# Fitting an antibody to a helical face of SdhE

A binder for this site has to bury aromatic rings while satisfying the charged and hydroxyl-bearing side chains around them, which lose their water as the interface closes. The target was the FAD assembly factor SdhE from Alphaproteobacteria, and the binder was an antibody Fv. The structures and binding outcomes described here were all computed, not measured.

Target sequence: MSFNSLKKTIKYRVSYSGTKETDILYKRYFINQLDKFNQKDLEDIESLLNQFSDNEIYNFLTSKVIIPLEFKRIFNKILNEK

Starting antibody: VH: QVQLKESGPGLVAPSQSLSITCTVSGFSLADYVLHWVRQPPGKGLEWLGVILFTGSTSYNSALMSRVSISKDNSKSQVFLKMKSLQTDDTAMYYCARDYVDDDYGHRNIDYWGQGTSVTVSS VL: QAVVTQESALTTSPGETVTLTCRSSTGAVASRHHVNWVQEKPDHLFTGLIGGTSNRIPGVPARFSGSLIGDKAALTITGAQTEDEAIYFCALQTPYPVVFGGGTKLTVL

Predicted structure:
């Protein structure tokens, strides 16, 4: 799967979430940081977007639910906004 | 020049399957999102589903058990398959292009194919 | 299950400003719904006009504009022309599926 296709798919998926609160977080954590993600990061992000609902991802991003172990690496990177 | 062209069987017997091909030119399927939409005679538009840049799909929930969308970027083709057709599946079938602008991923359905007529005969 | 409602028909005259609206049964239409406006002319000629609620698609005449008015999305034609006689559909992109309105038949007399 090409790097460019992954990047575009993630941008499309996170541009719209159904709630204003989730749209703000998606812009902050995915759209605004998109250029720092490498191929593996984008694959992991697409995987989490395909596996979880927007509400579940919101709960992960706001620390309301414990992040599944297999996604801890990518969430640590997502939440580190440097 | 952007063009989309649907090609299908025209006439299908009830309970059979439908295959429609959307052949595109003037752009790369890797760079755009494609929708399938149908219009029954004298009625409005019904969205069938979408295929994204990576080939990930999403479908109209009322139809998702019967609809499958796939593509072949190298052939510039998008495929719609539907099974278990009935007479109320008679419609014009369209593919439509959706581009995502660079700002916030705004969705813009811009170009449509001419459509292909499918009649499900009793 | 969203139901998207449009005026069934509107009549205008050349040179007039006309506004078509698009309402959702689930609540106020907002920019996050990524409203699209599509024009249908005979025979089944579909052309995108507006995407992302207000983004005029390249090549679309400047007289077409999209906006939000109150709780609804709106397509405004400023200075309608006889060739604008068509059916206009709006589409709301909720998280899945995409929902089309029933279409507005615009007559220009």
């Amino acid at each position: 799967m090409s790097f460019n296709s992954l990047k575009k798919t993630i941008k499309y998926r996170v541009s719209y979430s159904g709630t204003k609160e989730t749209d703000i977080l998606y812009k902050r954590y995915f759209i605004n940081q998109l250029d720092k993600f490498n191929q593996k990061d984008l694959e992991d992000i697409e995987s989490l977007l395909n596996q979880f609902s927007d509400n579940e991802i919101y709960n992960f991003l706001t620390s309301k639910v414990i992040i599944p172990l297999e996604f801890k690496r990518i969430f640590n990177k997502i939440l580190n906004e440097k | 020049q952007v063009q989309l062209k649907e090609s299908g069987p025209g006439l299908v017997a009830p309970s059979q399957s439908l295959s429609i091909t959307c052949t595109v030119s003037g752009f790369s399927l890797a760079d755009y999102v494609l929708h399938w939409v149908r219009q029954p005679p004298g009625k409005g538009l019904e969205w069938l589903g979408v295929i994204l840049f990576t080939g990930s799909t999403s479908y109209n929930s009322a139809l998702m058990s019967r609809v499958s969308i796939s593509k072949d970027n190298s052939k510039s083709q998008v495929f719609l398959k539907m099974k278990s057709l009935q007479t109320d599946d008679t419609a014009m079938y369209y593919c439509a292009r959706d581009y995502v602008d660079d700002d916030y991923g705004h969705r813009n359905i811009d170009y449509w194919g001419q459509g292909t007529s499918v009649t499900v005969s009793s | 299950q969203a139901v998207v409602t449009q005026e069934s028909a509107l009549t205008t005259s050349p040179g007039e400003t006309v506004t078509l609206t698009c309402r959702s049964s689930t609540g106020a239409v907002a920019s996050r719904h990524h409203v699209n406006w599509v024009q249908e002319k005979p025979d089944h000629l579909f052309t995108g006009l507006i995407g992302g609620t207000s983004n005029r698609i390249p090549g679309v005449p400047a007289r077409f504009s999209g906006s939000l008015i109150g709780d609804k999305a709106a397509l405004t034609i400023t200075g309608a022309q006889t060739e604008d006689e068509a059916i206009y559909f709006c589409a709301l992109q909720t998280p899945y599926p995409v929902v089309f309105g029933g279409g507005t038949k615009l007559t220009v007399l």

Each design made one or two swaps in the running best and was compared with it. Numbering is sequential along each chain, and antibody residues are marked heavy-chain or light-chain; unmarked residues belong to the target.

## The heavy-chain loops and their neighbors

Design 1 combined heavy-chain D31Y and Y104R. The aspartate had formed a salt bridge with target Lys8, and the tyrosine had rested against Lys27. The pair scored below the starting antibody, and no reliable bound structure emerged. Removing an acid and adding a base near lysines probably worsened the charge match, although the swaps were not separated.

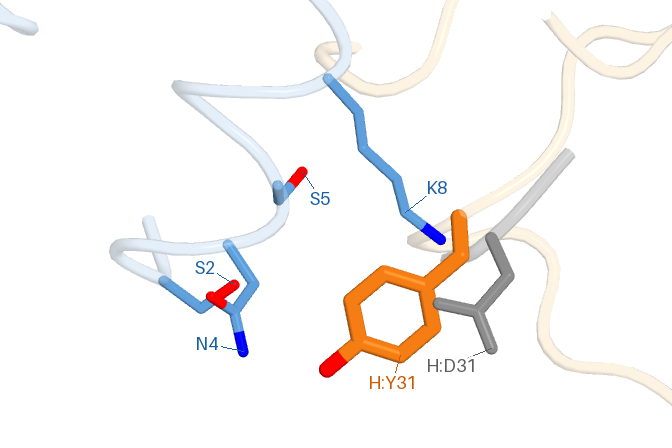
Heavy-chain D31Y near target Ser5 and Lys8, with the old side chain gray, the new one orange and target residues blue. Throughout, dashed lines are the polar contacts of just the one model drawn; the text counts only contacts that most of the models share.

Design 2 paired heavy-chain T54S with light-chain Y96R. The threonine had touched Met1, Ser5 and Leu6 and hydrogen-bonded to Thr9 and Glu46, while the tyrosine had grazed Tyr12. Predicted binding was improved, and this became the running best. Serine kept those hydrogen bonds and added another to Thr9, whereas arginine sat near the like-charged Arg13 and heavy-chain Gly105 lost a backbone bond to Ser15. A better-placed hydroxyl may have outweighed these costs, but neither swap was tested alone.

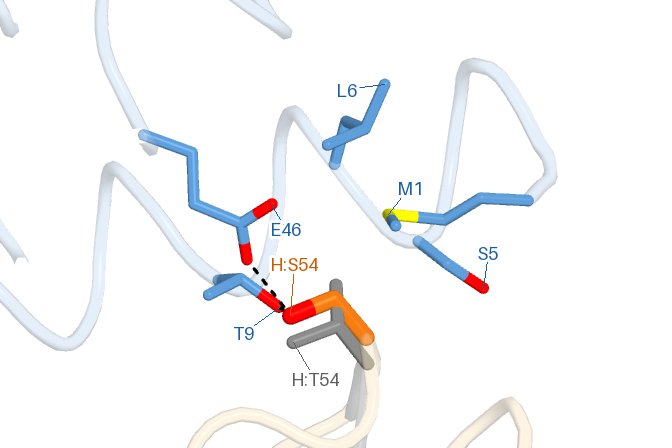
Heavy-chain T54S beside target Met1, Thr9 and Glu46.

Design 3 made heavy-chain L52W and S54I in CDR-H2. The leucine had lain against Thr9, Tyr12 and Arg13, beside the serine's bonds to Thr9 and Glu46. The calculation strongly disfavored the pair and could not place the antibody with confidence. Tryptophan may have been too bulky, and isoleucine had no hydroxyl to offer.

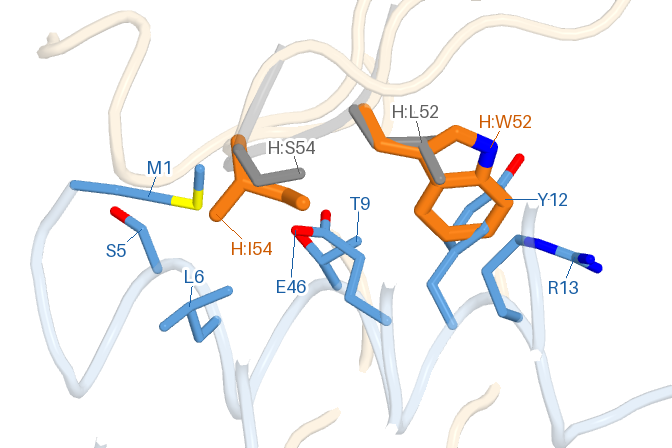
Heavy-chain L52W and S54I, drawn in the pose of design 2, near target Thr9, Tyr12, Arg13 and Glu46.

## Around target Tyr12 and Tyr16

Design 4 introduced heavy-chain H35D at a histidine that had only brushed Tyr12. The predicted effect was negative. Aspartate made no lasting target contact, and heavy-chain Arg107 lost its hydrogen bond to the Tyr12 backbone, suggesting that the histidine had helped position CDR-H3.

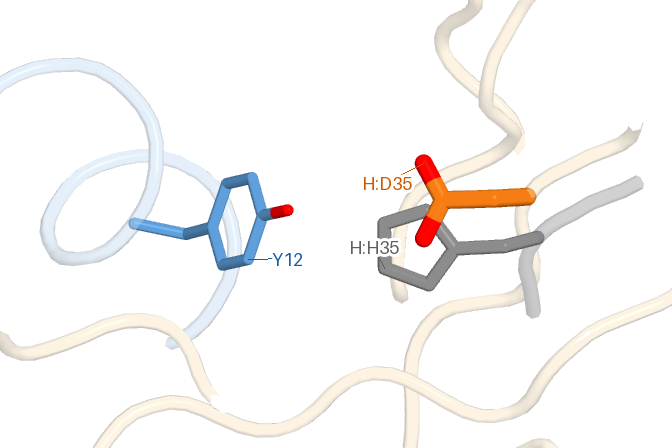
Heavy-chain H35D near target Tyr12.

Design 5 carried light-chain Q93L, replacing a CDR-L3 glutamine that had leaned on Tyr16. Predicted binding was essentially unchanged, and the swap was not kept. Leucine made only glancing contact with the ring, so its greater hydrophobicity apparently found little use.

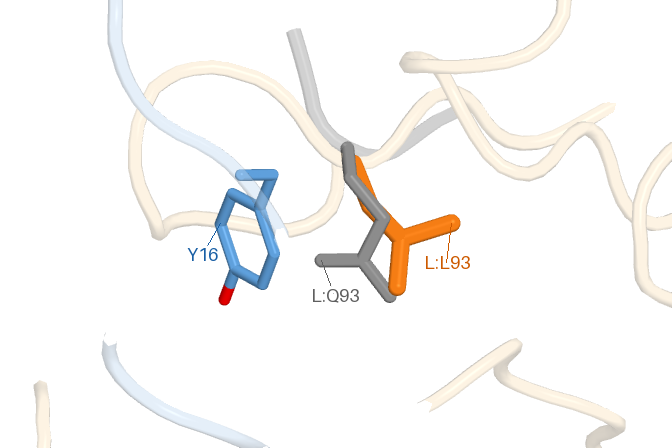
Light-chain Q93L beside target Tyr16.

Design 6 combined heavy-chain D103I and R107S. The aspartate had skimmed Lys11, while the arginine had lain against Tyr12 and hydrogen-bonded to it and Ser15. This design scored below the running best. Isoleucine stayed peripheral, serine made no steady contact, and heavy-chain Val33 lost touch with Tyr12. Losing the arginine's network was the likelier cause, though it was not isolated.

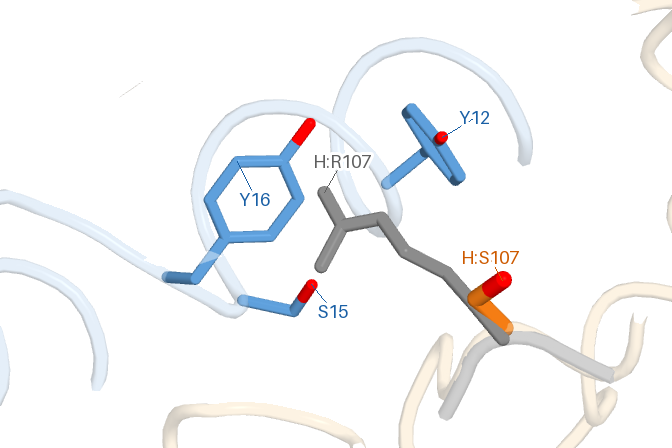
Heavy-chain R107S with target Tyr12, Ser15 and Tyr16.

Design 7, heavy-chain V50I, lengthened a valine that had scarcely reached Tyr12. The predicted effect was neutral, so valine stayed. Isoleucine did settle against the ring, showing that an added contact need not bring a predicted gain.

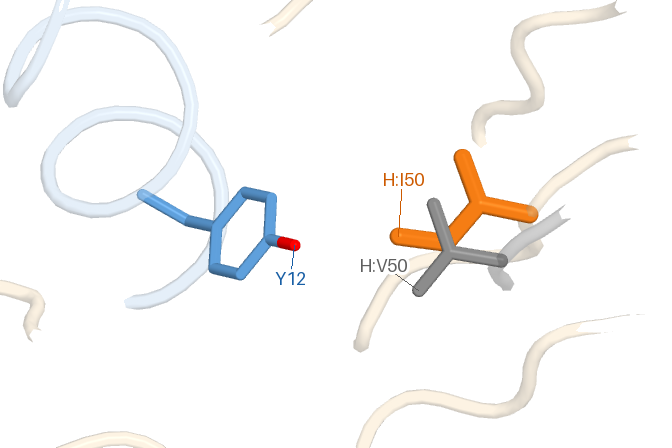
Heavy-chain V50I next to target Tyr12.

Design 8 made heavy-chain D102E and R107Q. The aspartate had formed a backbone hydrogen bond with Lys11, and the arginine had engaged Tyr12 and Ser15. The calculation favored the pair, and both were carried forward. Glutamate preserved the backbone bond. Glutamine retained packing and a hydrogen bond at Tyr12 and added packing and a backbone bond at Tyr16. Elsewhere, light-chain Pro95 met Gly18 and heavy-chain Leu52 left Arg13. Unlike serine, glutamine may have been long enough to serve both tyrosines, although the credit belonged to the pair.

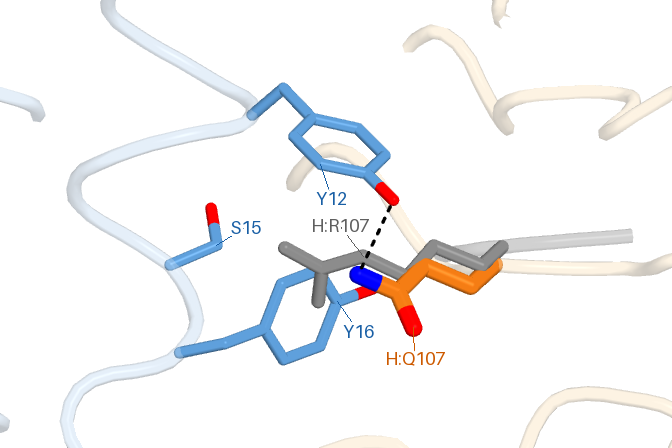
Heavy-chain R107Q with target Tyr12, Ser15 and Tyr16.

Design 9 enlarged a CDR-H1 valine already in contact with Tyr12, through heavy-chain V33I. Predicted binding was reduced. Isoleucine still touched the ring and heavy-chain Leu52 regained Arg13, but heavy-chain Asp98 lost its hydrogen bond to Tyr12. The extra carbon probably nudged the tyrosine away from that polar partner.

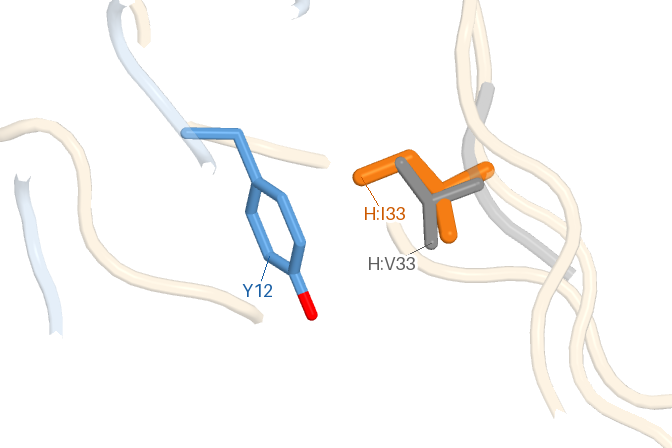
Heavy-chain V33I beside target Tyr12.

## The Lys8 and Lys11 side of the helix

Design 10 joined heavy-chain E102K and G105F. The glutamate and glycine had made backbone hydrogen bonds to Lys11 and Tyr16, respectively. The calculation disfavored this design. Both bonds disappeared, although phenylalanine reached Lys11 and light-chain Arg32 gained contact with Tyr16 and a salt bridge to Asp23. The new lysine found no stable partner, perhaps repelled by the target's lysines, and replacing glycine may have strained the loop.

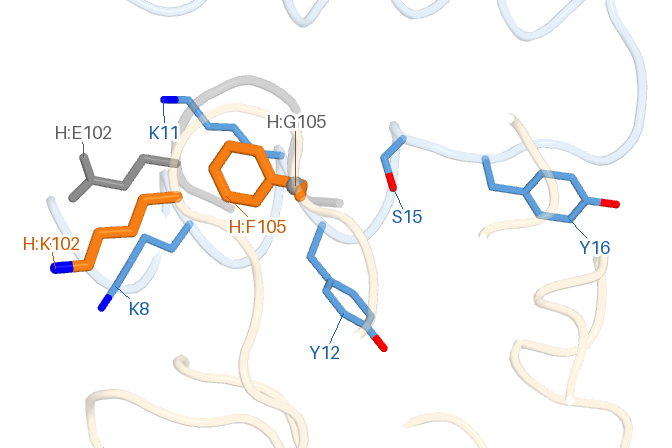
Heavy-chain E102K and G105F near target Lys8, Lys11 and Tyr16.

Design 11 placed heavy-chain V100F in CDR-H3, where valine had contacted only Tyr12. It scored above the running best and replaced it. Phenylalanine spanned Lys11, Tyr12 and Ser15, while heavy-chain Glu102 now lay against Lys8 and Lys11 and formed a salt bridge with the latter. A lysine's hydrocarbon stem makes a good surface for a ring, so the swap plausibly added packing while aligning the neighboring charges.

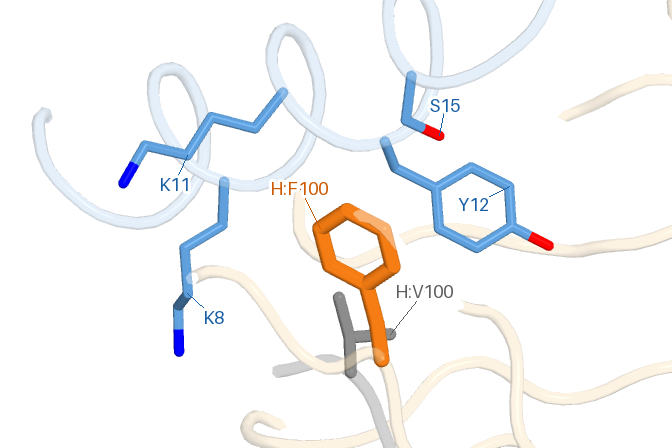
Heavy-chain V100F among target Lys8, Lys11, Tyr12 and Ser15.

Design 12 combined heavy-chain L52T with the reversal F100V. The leucine had covered Thr9, Tyr12 and Arg13, and the phenylalanine Lys11, Tyr12 and Ser15. Predicted binding was sharply reduced, with no dependable model of the complex. Because design 8 had accommodated the same valine, the loss of a defined pose pointed to the threonine, probably too short and polar to replace leucine.

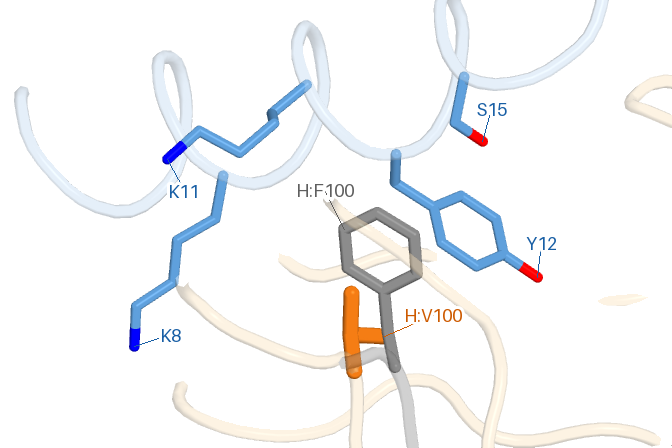
Heavy-chain F100V among target Lys8, Lys11, Tyr12 and Ser15.

Design 13 tried heavy-chain A30I at an alanine with no consistent target contact. It scored about level with the running best and was set aside. Isoleucine merely grazed Ser5 and Lys8, presumably too far out on the rim to bury much surface.

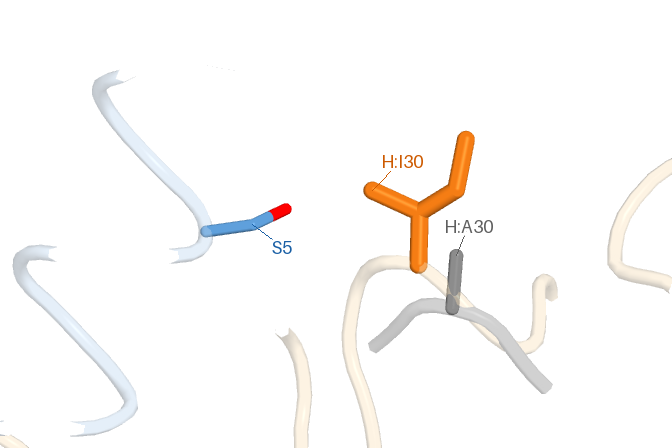
Heavy-chain A30I near target Ser5.

Design 14, heavy-chain F100L, exchanged the ring lying across Lys11, Tyr12 and Ser15 for a branched side chain. The predicted effect was negative. Leucine held Lys11 and Tyr12 but missed Ser15, and heavy-chain Glu102 lost its lysine packing and salt bridge. As with valine, hydrophobicity without the ring's reach seemed to fall short.

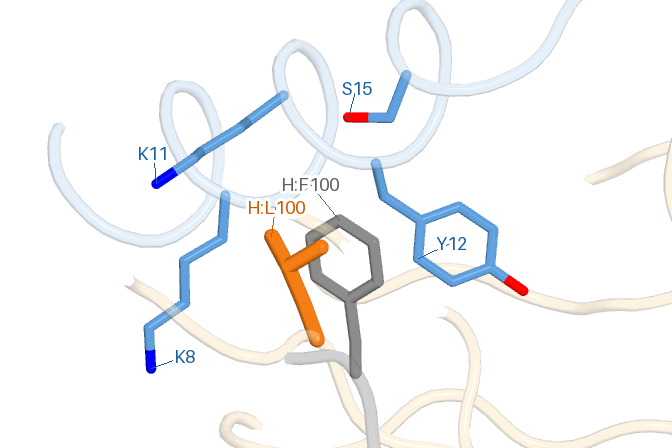
Heavy-chain F100L with target Lys8, Lys11, Tyr12 and Ser15.

## CDR-H2 and the light-chain edge

Design 15 paired heavy-chain V50I and S54D. The valine had brushed Tyr12, and the serine had touched Met1 and bonded to Thr9 and Glu46. The pair scored below the running best. Isoleucine again met Tyr12, and aspartate kept the Thr9 bonds but brought its negative charge close to Glu46. Heavy-chain Ser56 lost a hydrogen bond to Asn50, and heavy-chain Glu102 traded its salt bridge for a backbone bond. Since V50I alone had been neutral earlier, repulsion between the acids was the likelier explanation.

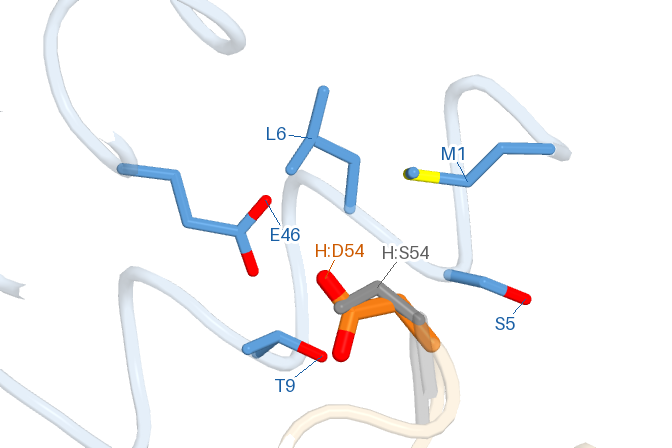
Heavy-chain S54D beside target Met1, Ser5, Thr9 and Glu46.

Design 16 made heavy-chain L52V and light-chain R32V. The leucine had contacted Thr9, Tyr12 and Arg13, while the arginine had run along Thr19 and Lys20 and formed a salt bridge with Asp23. The predicted effect was strongly negative. The heavy-chain valine missed Arg13, the light-chain valine hardly reached Asp23, and heavy-chain Asp98 lost its bond to Tyr12. Shortening both side chains probably loosened two regions at once, in unknown proportions.

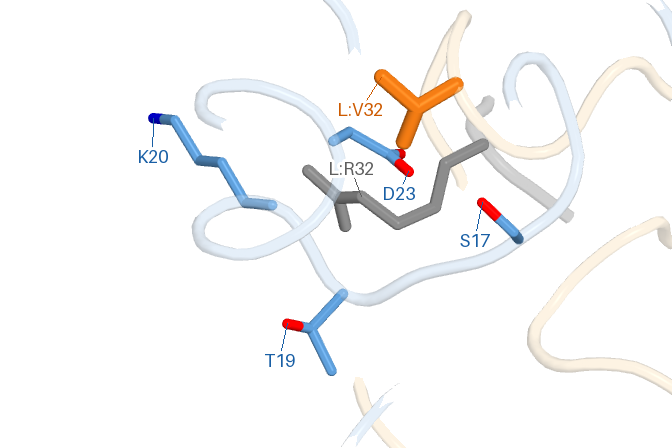
Light-chain R32V near target Thr19, Lys20 and Asp23.

Design 17 applied heavy-chain F53L to a ring that had rested on Ser5, Lys8 and Tyr12. It scored far below the running best, and the calculation found no trustworthy binding geometry. This single swap suggested that the broad aromatic face helped seat CDR-H2 on the helix.

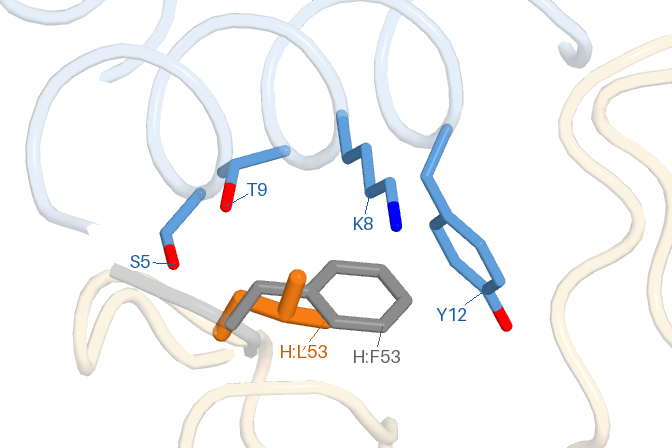
Heavy-chain F53L with target Ser5, Lys8, Thr9 and Tyr12.

Design 18 introduced light-chain P95S in CDR-L3, where proline had lightly touched Ser17 and Gly18. Predicted binding was improved, and the swap was kept. Serine made only faint contacts with those residues, Tyr16 and Asp54, which did not explain the gain. Releasing proline's backbone constraint may have helped the loop settle.

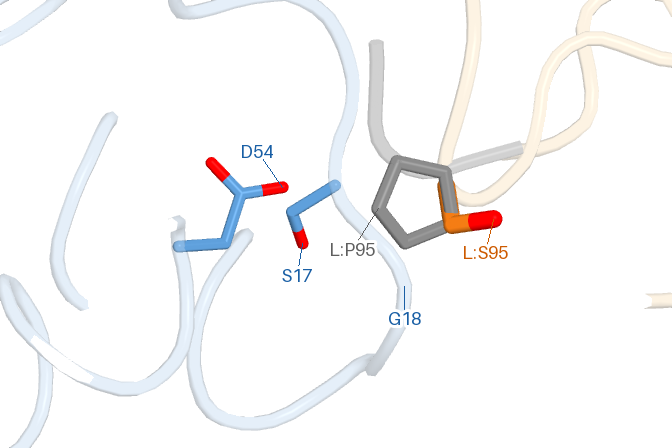
Light-chain P95S near target Ser17, Gly18 and Asp54.

## The whole interface

Design 18 was the overall best, scoring far above the start with a confidently predicted interface. It carried heavy-chain T54S, V100F, D102E and R107Q, together with light-chain P95S and Y96R.

Final antibody: VH: QVQLKESGPGLVAPSQSLSITCTVSGFSLADYVLHWVRQPPGKGLEWLGVILFSGSTSYNSALMSRVSISKDNSKSQVFLKMKSLQTDDTAMYYCARDYFDEDYGHQNIDYWGQGTSVTVSS VL: QAVVTQESALTTSPGETVTLTCRSSTGAVASRHHVNWVQEKPDHLFTGLIGGTSNRIPGVPARFSGSLIGDKAALTITGAQTEDEAIYFCALQTSRPVVFGGGTKLTVL

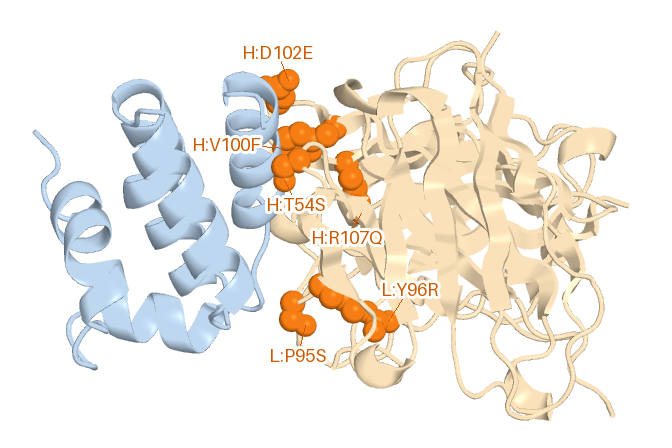
The final complex, with the target pale blue, the antibody pale orange and side chains that differ from the start as orange spheres.

The predictions favored a close fit around target Tyr12, with packing from heavy-chain Val33 and Leu52 and hydrogen bonds from heavy-chain Asp98 and Gln107. Along the helix they preferred phenylalanine to leucine at heavy-chain positions 53 and 100. The best design also offered a small hydroxyl at heavy-chain 54 to Thr9 and Glu46, and met charges with their opposites: acids at heavy-chain 31 and 102 for Lys8 and Lys11, and light-chain Arg32 for Asp23. Light-chain Gln93 and Pro97 supported Tyr16, with serine preferred to proline at light-chain 95.

The calculations argued against extra bulk at heavy-chain 33 and an acid at heavy-chain 35. They also disfavored the paired swaps that replaced heavy-chain Leu52, removed salt bridges, or put an acid beside Glu46 or a base beside Lys11. Added hydrophobicity at the margins brought no predicted benefit; it paid where a ring covered more of the helix and left the neighboring polar groups paired.